# A nanobody against a Nocardiopsis DUF6578 protein

The target is a DUF6578 domain-containing protein from Nocardiopsis.

Target sequence: MRTGTAKGTAVVWVESLRLQCCGDPFSVGAQVEWYLLPAEPGDRAWLGEILDRRTLAGITHRQEHHAGSQEPEAVAGTVRRIRVVRCRYAEVRGSAQRALRPVPESTELAEASHVHGWESSAEGAQVVGYLVDLETAD

Starting nanobody, numbered sequentially along its chain: EVQLVESGGGVVQPGGSLRLSCAASGFTLSKYFNAWYRQAAGIERELIASISDSGSARYVDSVKGRFTISRDNSENTMYLQMNSLRAEDTGLYYCARTEVNYPRIIYWGQGTLVTVSS

Modelled complex:
Amino acid sequence: MRTGTAKGTAVVWVESLRLQCCGDPFSVGAQVEWYLLPAEPGDRAWLGEILDRRTLAGITHRQEHHAGSQEPEAVAGTVRRIRVVRCRYAEVRGSAQRALRPVPESTELAEASHVHGWESSAEGAQVVGYLVDLETAD
Amino acid sequence: EVQLVESGGGVVQPGGSLRLSCAASGFTLSKYFNAWYRQAAGIERELIASISDSGSARYVDSVKGRFTISRDNSENTMYLQMNSLRAEDTGLYYCARTEVNYPRIIYWGQGTLVTVSS
């Protein structure tokens, strides 16, 4: 009986800056061992500002890079899909500072086979993170 | 009020060196992710170096071994030491600060111009 199906499937939010600082590049088909936390209401509130409802509803976890004293168990899995999430940023109106916020309507998702955290902007949209479909094996 | 002020840009010959500074006020650099970006004419801004709140540094391949990001927490200042400069390093260099967990707001400086020309 084939068991490579959705038992332990996760859709993981990976922040671009955490990948840049602290993570390793990865590819579709790679084996990874990641610390995962369930996506909490606060995480969903932020992601919901830039992702549509269907995409947001599919997210199960976020990646944690630091193995702190109260860390979750590491999860071994195979990367099955990577979507690069890009957003344009706009100046905060009325601010004397050079502060930018994401423009919710500008969000674009693009399939990728390999990511390293240093992907360039596309049409003015900067990478903010990745959605990674992770399959755990029995 | 959060402010970032870059300095140290200029004109330099290929093979030369420059040290860029980013003076921060209104926040403590070491509590955030900090980065250097560059933008050449006609090209989108690219991230070239970052330093985490814990001090770990990462670099894009095109600058590895030539550029060094560092931070002086007592001066609340970040640096980019640029060695072995090439013509393709010409551009505006910006320092930036983002949130540790989710990049809700990105604060930028005005940029400092680096021109590598013989």
């Amino acid at each position: 009986m084939r068991t490579g199906t959705a038992k332990g499937t996760a859709v993981v939010w990976v922040e671009s800056l955490r990948l840049q600082c602290c993570g390793d590049p990865f590819s579709v088909g790679a084996q990874v061992e990641w610390y995962l936390l369930p996506a909490e209401p606060g995480d969903r509130a932020w992601l919901g500002e830039i992702l549509d409802r269907r995409t947001l509803a599919g997210i199960t976890h976020r990646q944690e890079h630091h193995a702190g004293s109260q860390e979750p168990e590491a999860v071994a899995g195979t990367v099955r899909r990577i979507r690069v999430v890009r957003c344009r940023y706009a100046e905060v109106r009325g601010s004397a500072q050079r502060a930018l916020r994401p423009v919710p309507e500008s969000t674009e998702l693009a399939e990728a086979s390999h990511v390293h955290g240093w992907e360039s902007s596309a049409e003015g949209a900067q990478v903010v993170g990745y959605l990674v479909d992770l399959e755990t094996a029995d | 009020e959060v402010q970032l002020v870059e300095s140290g840009g200029g004109v330099v010959q290929p093979g030369g060196s420059l040290r860029l500074s980013c003076a921060a006020s209104g926040f403590t650099l070491s509590k955030y992710f900090n980065a250097w970006y560059r933008q050449a004419a006609g090209i989108e801004r690219e991230l070239i170096a970052s330093i985490s709140d814990s001090g770990s540094a990462r670099y894009v391949d095109s600058v590895k071994g030539r550029f060094t990001i560092s931070r002086d927490n007592s001066e609340n200042t970040m640096y980019l030491q640029m060695n072995s400069l090439r013509a393709e390093d010409t551009g505006l260099y910006y320092c930036a600060r983002t949130e540790v967990n989710y990049p809700r707001i990105i604060y930028w400086g005005q940029g400092t111009l680096v021109t590598v020309s013989s």

Every structure and change in binding described here is a computer prediction, with nothing measured at the bench.

## CDR3 and its surroundings

The first step makes three replacements in the binder's CDR3: p.Thr98Val, p.Glu99Asp and p.Val100Asn. Thr98 rests against target Leu17, Glu99 grazes it, and the Val100 backbone hydrogen-bonds to target Arg18. If you make these changes, predicted binding stays put, so the starting design remains the incumbent, the best so far. Val98 keeps the Leu17 contact, Asp99 has no steady partner, and Asn100 loses the hydrogen bond, which appears dispensable.

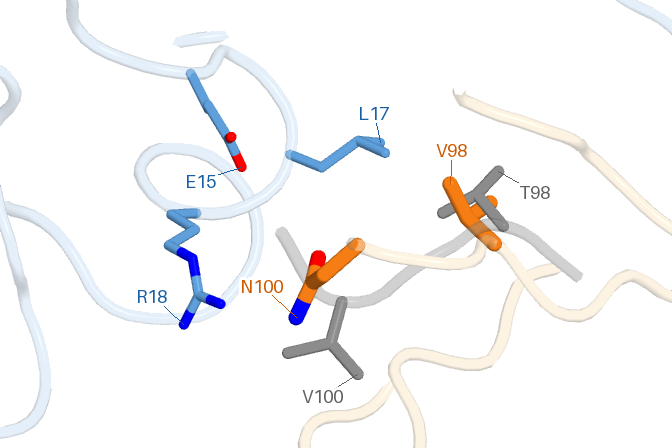
p.Val100Asn and p.Thr98Val, with old side chains gray, new ones orange, and target Glu15, Leu17 and Arg18 blue. Throughout, dashed lines are the polar contacts of just the one model drawn; a bond that most other predictions lack is treated as absent in the text.

Next, p.Asn101Gly removes a CDR3 side chain that hydrogen-bonds to target Arg18. With glycine in place, the binder is expected to bind as before, and the replacement is set aside. Gly101 makes no lasting contact, suggesting that the bond contributes little.

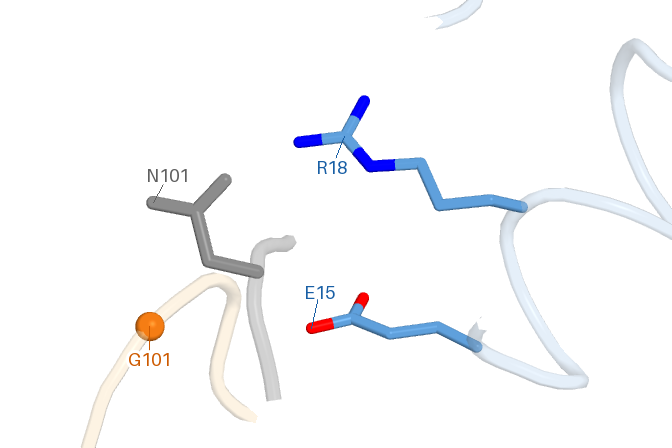
p.Asn101Gly beside target Glu15 and Arg18.

The third step combines p.Arg58Lys in CDR2 with p.Tyr102Phe and p.Tyr107Glu in CDR3. Arg58 lies against target Gln20, Cys21 and Trp118, Tyr102 against target Trp13 and Trp46, and Tyr107 against target Gln97 and Ala99. This binder is predicted to be comparable to the incumbent, which stays. Lys58 adds hydrogen bonds to the target backbone, Phe102 trades Trp13 for a backbone bond to target Glu15, and Glu107 retains only Ala99. Gains and losses may cancel.

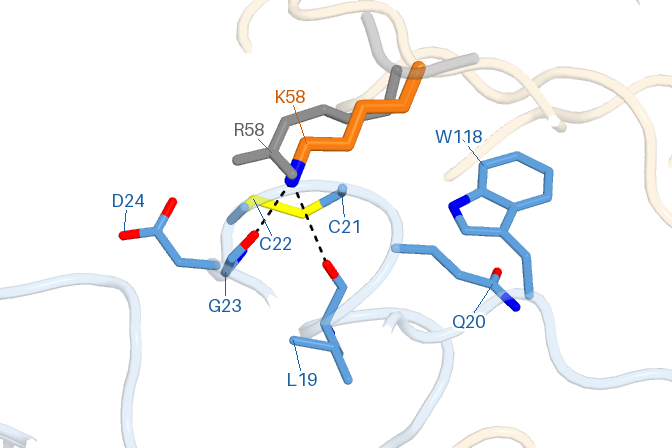
p.Arg58Lys with target Leu19 through Asp24 and Trp118.

Now come p.Val100Asp and p.Ile106Phe. Val100 has its backbone bond to target Arg18, while Ile106 touches target Tyr89 and pairs backbones with target Leu100. Checked in silico, this looks like a wash and is not kept. Phe106 preserves those contacts and leans on Leu100 too, but Asp100 merely brushes target Glu15, perhaps offsetting any gain.

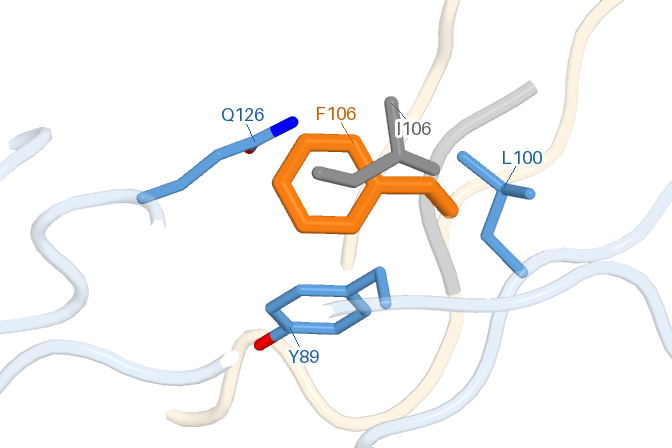
p.Ile106Phe with target Tyr89, Leu100 and Gln126.

On its own, p.Tyr107Lys replaces the ring lying over target Gln97 and Ala99. The takeaway is that predicted binding deteriorates, so tyrosine stays. No reliable pose emerges to show why. Since glutamate was tolerated here in combination, one possibility is that positive charge is unwelcome near target Arg98.

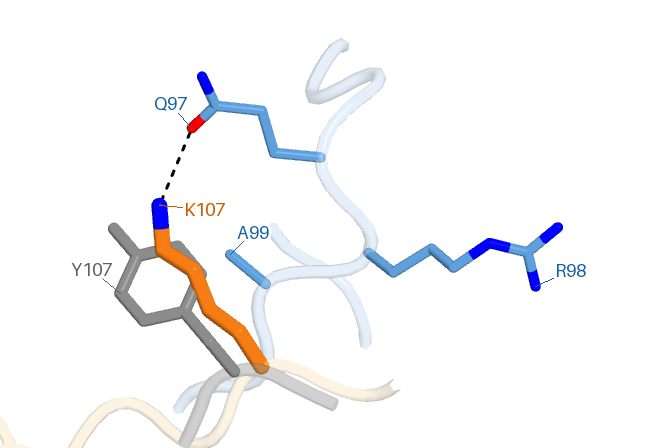
p.Tyr107Lys with target Gln97, Arg98 and Ala99.

With p.Val100Trp, a large aromatic replaces the valine whose backbone bonds to target Arg18. If you make this replacement, predicted binding goes up, and the variant becomes the incumbent. Trp100 lies against target Leu17 and His66, while binder Phe33 shifts from target Arg18 to Gln20 and binder Arg58 bonds to the backbone of target Cys22. The benefit could come from the ring itself or from this wider resettling.

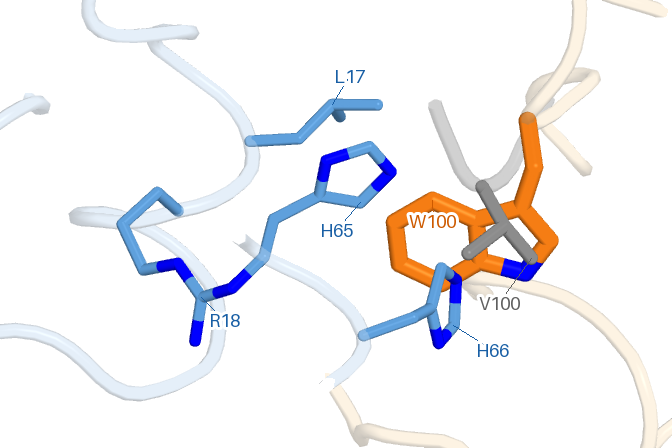
p.Val100Trp with target Leu17, Arg18, His65 and His66.

The next step joins p.Thr98Leu, p.Asn101Gly and p.Arg104Pro. In the incumbent, Thr98 touches target Leu17, Asn101 has no steady partner, and Arg104 forms a salt bridge with target Glu15 while resting on target Trp46. Once all three are in, the binder is predicted to bind far more tightly, and they are carried forward.

Leu98 keeps Leu17, the Gly101 backbone bonds to Glu15, and Pro104 nestles among target Trp46, Pro102 and Val128. Glycine permits unusual backbone angles and proline restricts them, so together they may shape a better-fitting loop, although no single replacement can be credited.

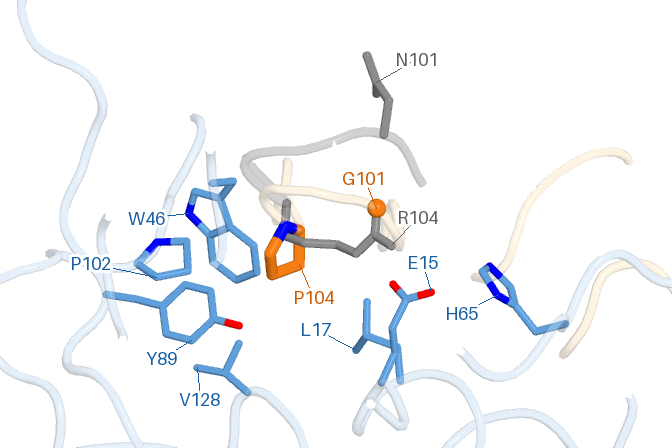
p.Arg104Pro and p.Asn101Gly with target residues including Glu15, Trp46, Pro102 and Val128.

Then p.Ile105Val shortens a CDR3 side chain that touches target Arg101. The valine binder is modelled as comparable to the incumbent, so isoleucine remains. Valine reaches the same arginine, suggesting that the extra carbon matters little.

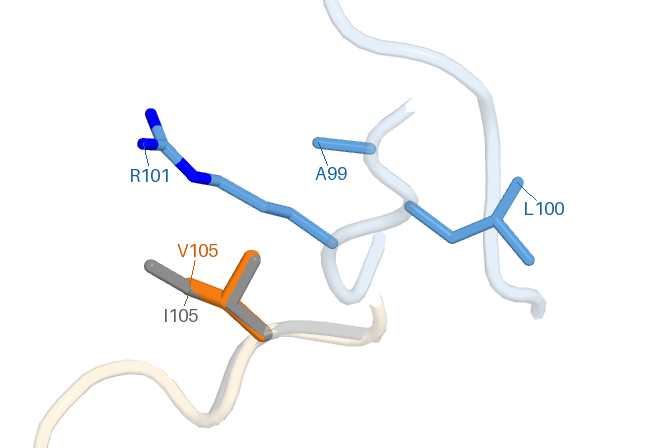
p.Ile105Val with target Ala99, Leu100 and Arg101.

## CDR1 and the CDR3 loop

In CDR1, p.Phe33Tyr comes with p.Asn34Met. Phe33 contacts target Leu17, Gln20 and Cys21, whereas Asn34 has no steady target contact. In silico, the pair looks like an upgrade, and both join the incumbent. Tyr33 gives up Leu17 but hydrogen-bonds to Gln20, and binder Arg58 gains contacts with the Gln20 backbone and target Trp118, while binder Arg45 and Ser50 lose contacts. The new hydroxyl is a plausible cause, but Met34, still without a target partner, might help from within the nanobody.

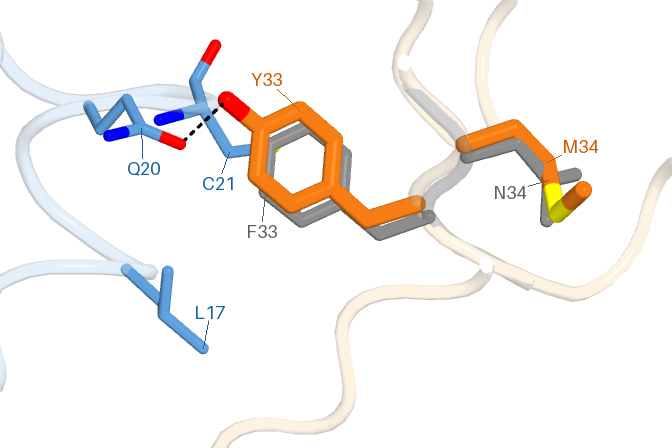
p.Phe33Tyr and p.Asn34Met with target Leu17, Gln20 and Cys21.

Back in CDR3, p.Tyr102Lys replaces a ring surrounded by target Trp13, Glu15, Asp43, Trp46, Leu47 and Arg62. The takeaway is that predicted binding holds steady, and tyrosine is retained. Lys102 forms salt bridges with target Glu40 and Asp43 and still touches Trp46, but sits near the positive Arg62. That repulsion and the lost ring contacts probably balance the new attraction.

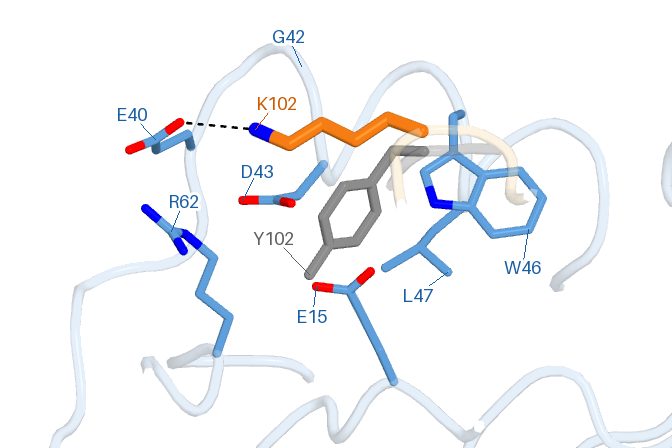
p.Tyr102Lys with target residues including Glu40, Asp43, Trp46 and Arg62.

Another step pairs p.Gly101Leu with p.Tyr107Leu. The Gly101 backbone bonds to target Glu15, and Tyr107 covers target Ala99. If you make both replacements, predicted binding goes down sharply, and neither is kept. The complex cannot be placed with confidence. Leucine may be unable to adopt the loop shape that glycine allows, but losing the tyrosine could also be responsible.

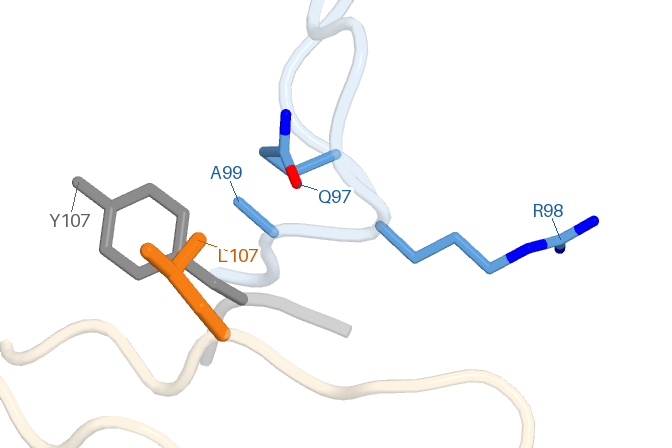
p.Tyr107Leu with target Gln97, Arg98 and Ala99.

## CDR2 alongside the other loops

Here p.Ser52Thr in CDR2 accompanies p.Pro104Tyr in CDR3. Ser52 only skims target Cys21 and Cys22, while Pro104 sits against target Trp46 and Pro102. With these in place, the binder is expected to bind far more loosely, so the incumbent stands. There is no dependable pose to inspect. Tyrosine might crowd the proline's niche or relax the loop, though the threonine's effect cannot be separated out.

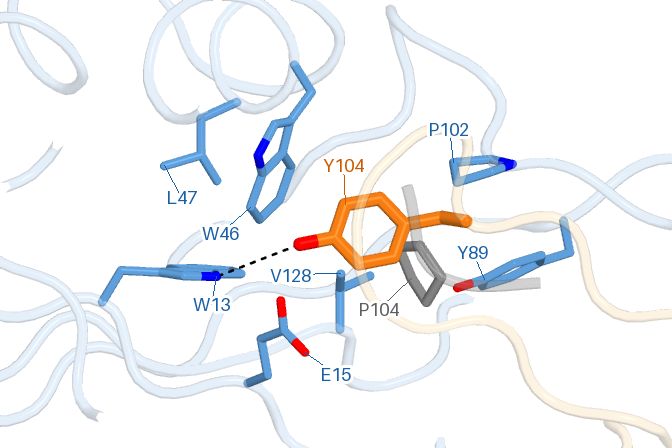
p.Pro104Tyr with target residues including Trp46, Tyr89, Pro102 and Val128.

The following step makes p.Tyr33Phe and p.Arg58Pro. Tyr33 hydrogen-bonds to target Gln20, and Arg58 now bonds to the target backbone at Leu19, Gln20, Cys21 and Gly23. This binder is predicted to be much weaker than the incumbent and is dropped. Both new residues still touch the target, but those hydrogen bonds vanish, as does the one from binder Gly101 to target Glu15. Neither new side chain can donate a hydrogen bond, which likely explains much of the loss.

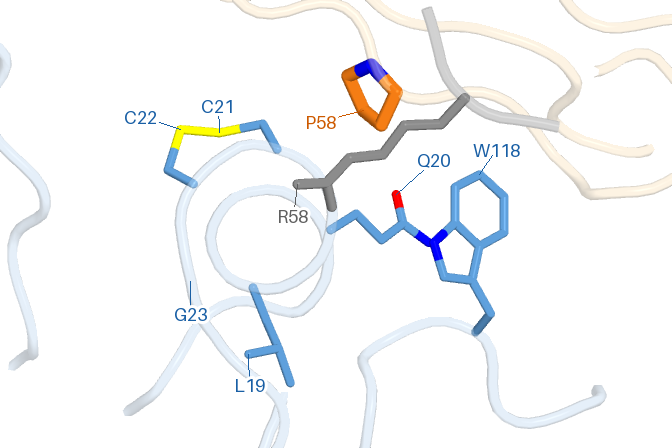
p.Arg58Pro with target Leu19 through Gly23 and Trp118.

By itself, p.Arg58Asp reverses the charge of the residue that bonds to that backbone stretch and leans on target Trp118. Checked computationally, it looks like a severe downgrade, and arginine stays. No trustworthy pose results, but chemistry offers a likely reason. Backbone carbonyls at the end of a helix, as around target Cys21, favor a positive hydrogen-bond donor, and aspartate is short, negative and unable to donate.

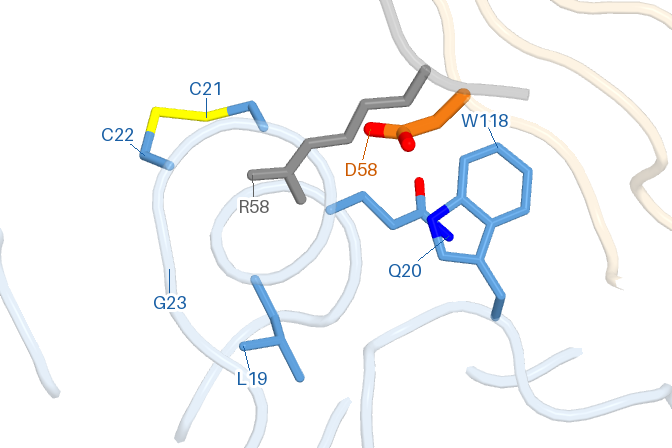
p.Arg58Asp with target Leu19 through Gly23 and Trp118.

Next are p.Tyr33Ile and p.Ile105Gln. Tyr33 engages target Gln20 and Cys21, and Ile105 lies along target Arg101. The takeaway is that predicted binding deteriorates greatly, so both are discarded. Ile33 retains only Cys21, whereas Gln105 keeps Arg101 and adds a hydrogen bond to it. Binder Ile106 and Gly109 also lose contacts with target Leu100 and Arg98, respectively. Suspicion falls on the missing tyrosine, though this step does not isolate it.

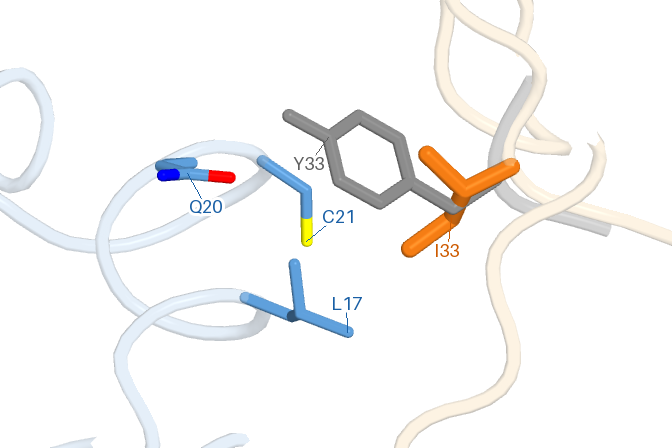
p.Tyr33Ile with target Leu17, Gln20 and Cys21.

Two CDR3 side chains shrink with p.Trp100Ala and p.Ile105Thr. Trp100 by now touches target Leu17, Arg18 and Cys21, and Ile105 touches target Arg101. If you make these replacements, modelled binding stays put, as does the incumbent. Ala100 keeps only Arg18, while Thr105 adds a hydrogen bond to Arg101. Either that bond compensates, or the tryptophan matters less in the remodelled loop than when it was introduced.

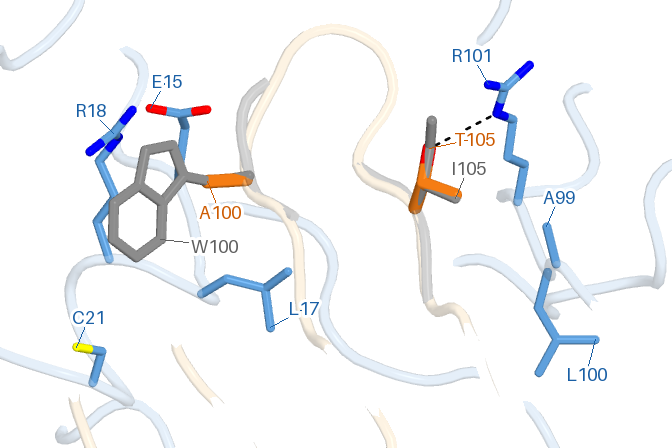
p.Trp100Ala and p.Ile105Thr with target residues including Leu17, Arg18, Cys21 and Arg101.

Now p.Arg58Lys is tried alone, replacing the arginine that bonds to the backbone of target Leu19, Gln20, Cys21 and Gly23. Once lysine is in place, the binder is expected to bind as before, and the incumbent keeps arginine. Lys58 still bonds to Gln20 and Cys21 and touches target Trp118, suggesting that a long, positive donor suffices even with a sparser network.

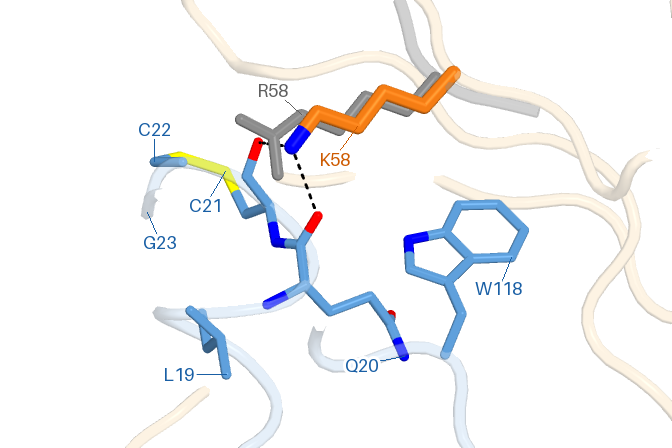
p.Arg58Lys with target Leu19 through Gly23 and Trp118.

A further step combines p.Ser50Met and p.Arg58Trp in CDR2 with p.Trp100Gln in CDR3. Ser50 grazes target Trp118, Arg58 holds the target backbone around Gln20, and Trp100 covers target Leu17, Arg18 and Cys21. This binder is predicted to be far weaker than the incumbent and is rejected. No credible pose shows which replacement is responsible, although losing the positive donor at position 58 would fit the proline and aspartate results.

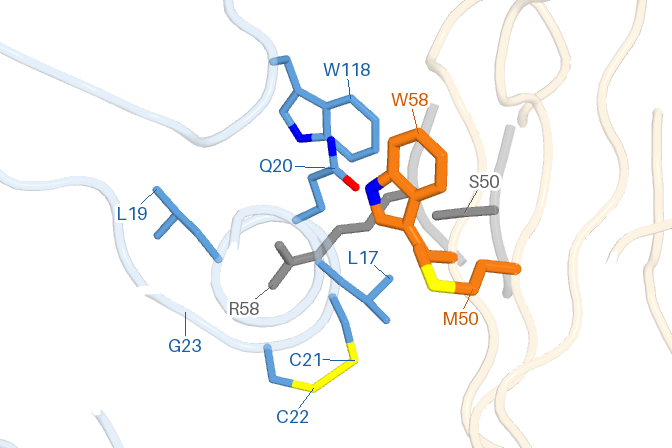
p.Arg58Trp and p.Ser50Met with target Leu17, Leu19 through Gly23, and Trp118.

## The whole interface

The best design carries p.Phe33Tyr, p.Asn34Met, p.Thr98Leu, p.Val100Trp, p.Asn101Gly and p.Arg104Pro. It is predicted to bind far better than the starting nanobody, through a confidently modelled interface.

Final sequence: EVQLVESGGGVVQPGGSLRLSCAASGFTLSKYYMAWYRQAAGIERELIASISDSGSARYVDSVKGRFTISRDNSENTMYLQMNSLRAEDTGLYYCARLEWGYPPIIYWGQGTLVTVSS

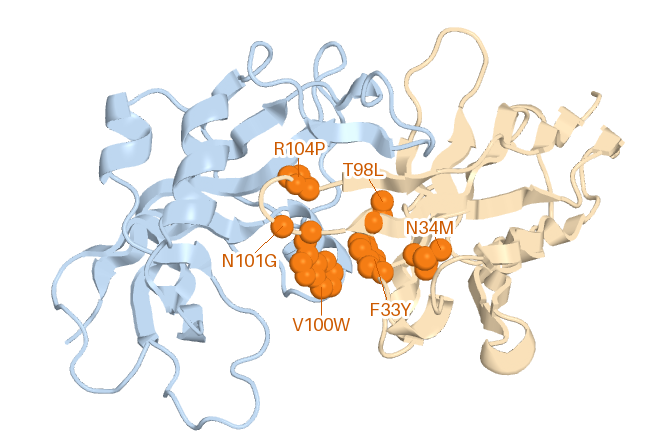
The final complex, with the target pale blue, the binder pale orange, and side chains that differ from the start as orange spheres.

The predictions most clearly favor a long, positive hydrogen-bond donor at binder position 58, facing the target backbone from Leu19 to Gly23. Arginine and lysine both serve. Nearby, they favor binder Tyr33, introduced with Met34, bonding to target Gln20.

In CDR3, they favor Leu98, Gly101 and Pro104 as a set, meeting target Leu17, Glu15 and Trp46, respectively. Tryptophan at position 100 helps on arrival but may later be dispensable. Binder Ile106 and Trp108 pair backbones with target Leu100 and Arg98, an arrangement probably worth preserving. There is more freedom at binder position 102, which accepts tyrosine or lysine, and at 105, where valine matches isoleucine.

The predictions argue against aspartate at binder position 58 and lysine at 107, each tested alone. From combined replacements, and so with less certainty, they also disfavor proline or tryptophan at 58, isoleucine at 33, leucine at 101 and tyrosine at 104.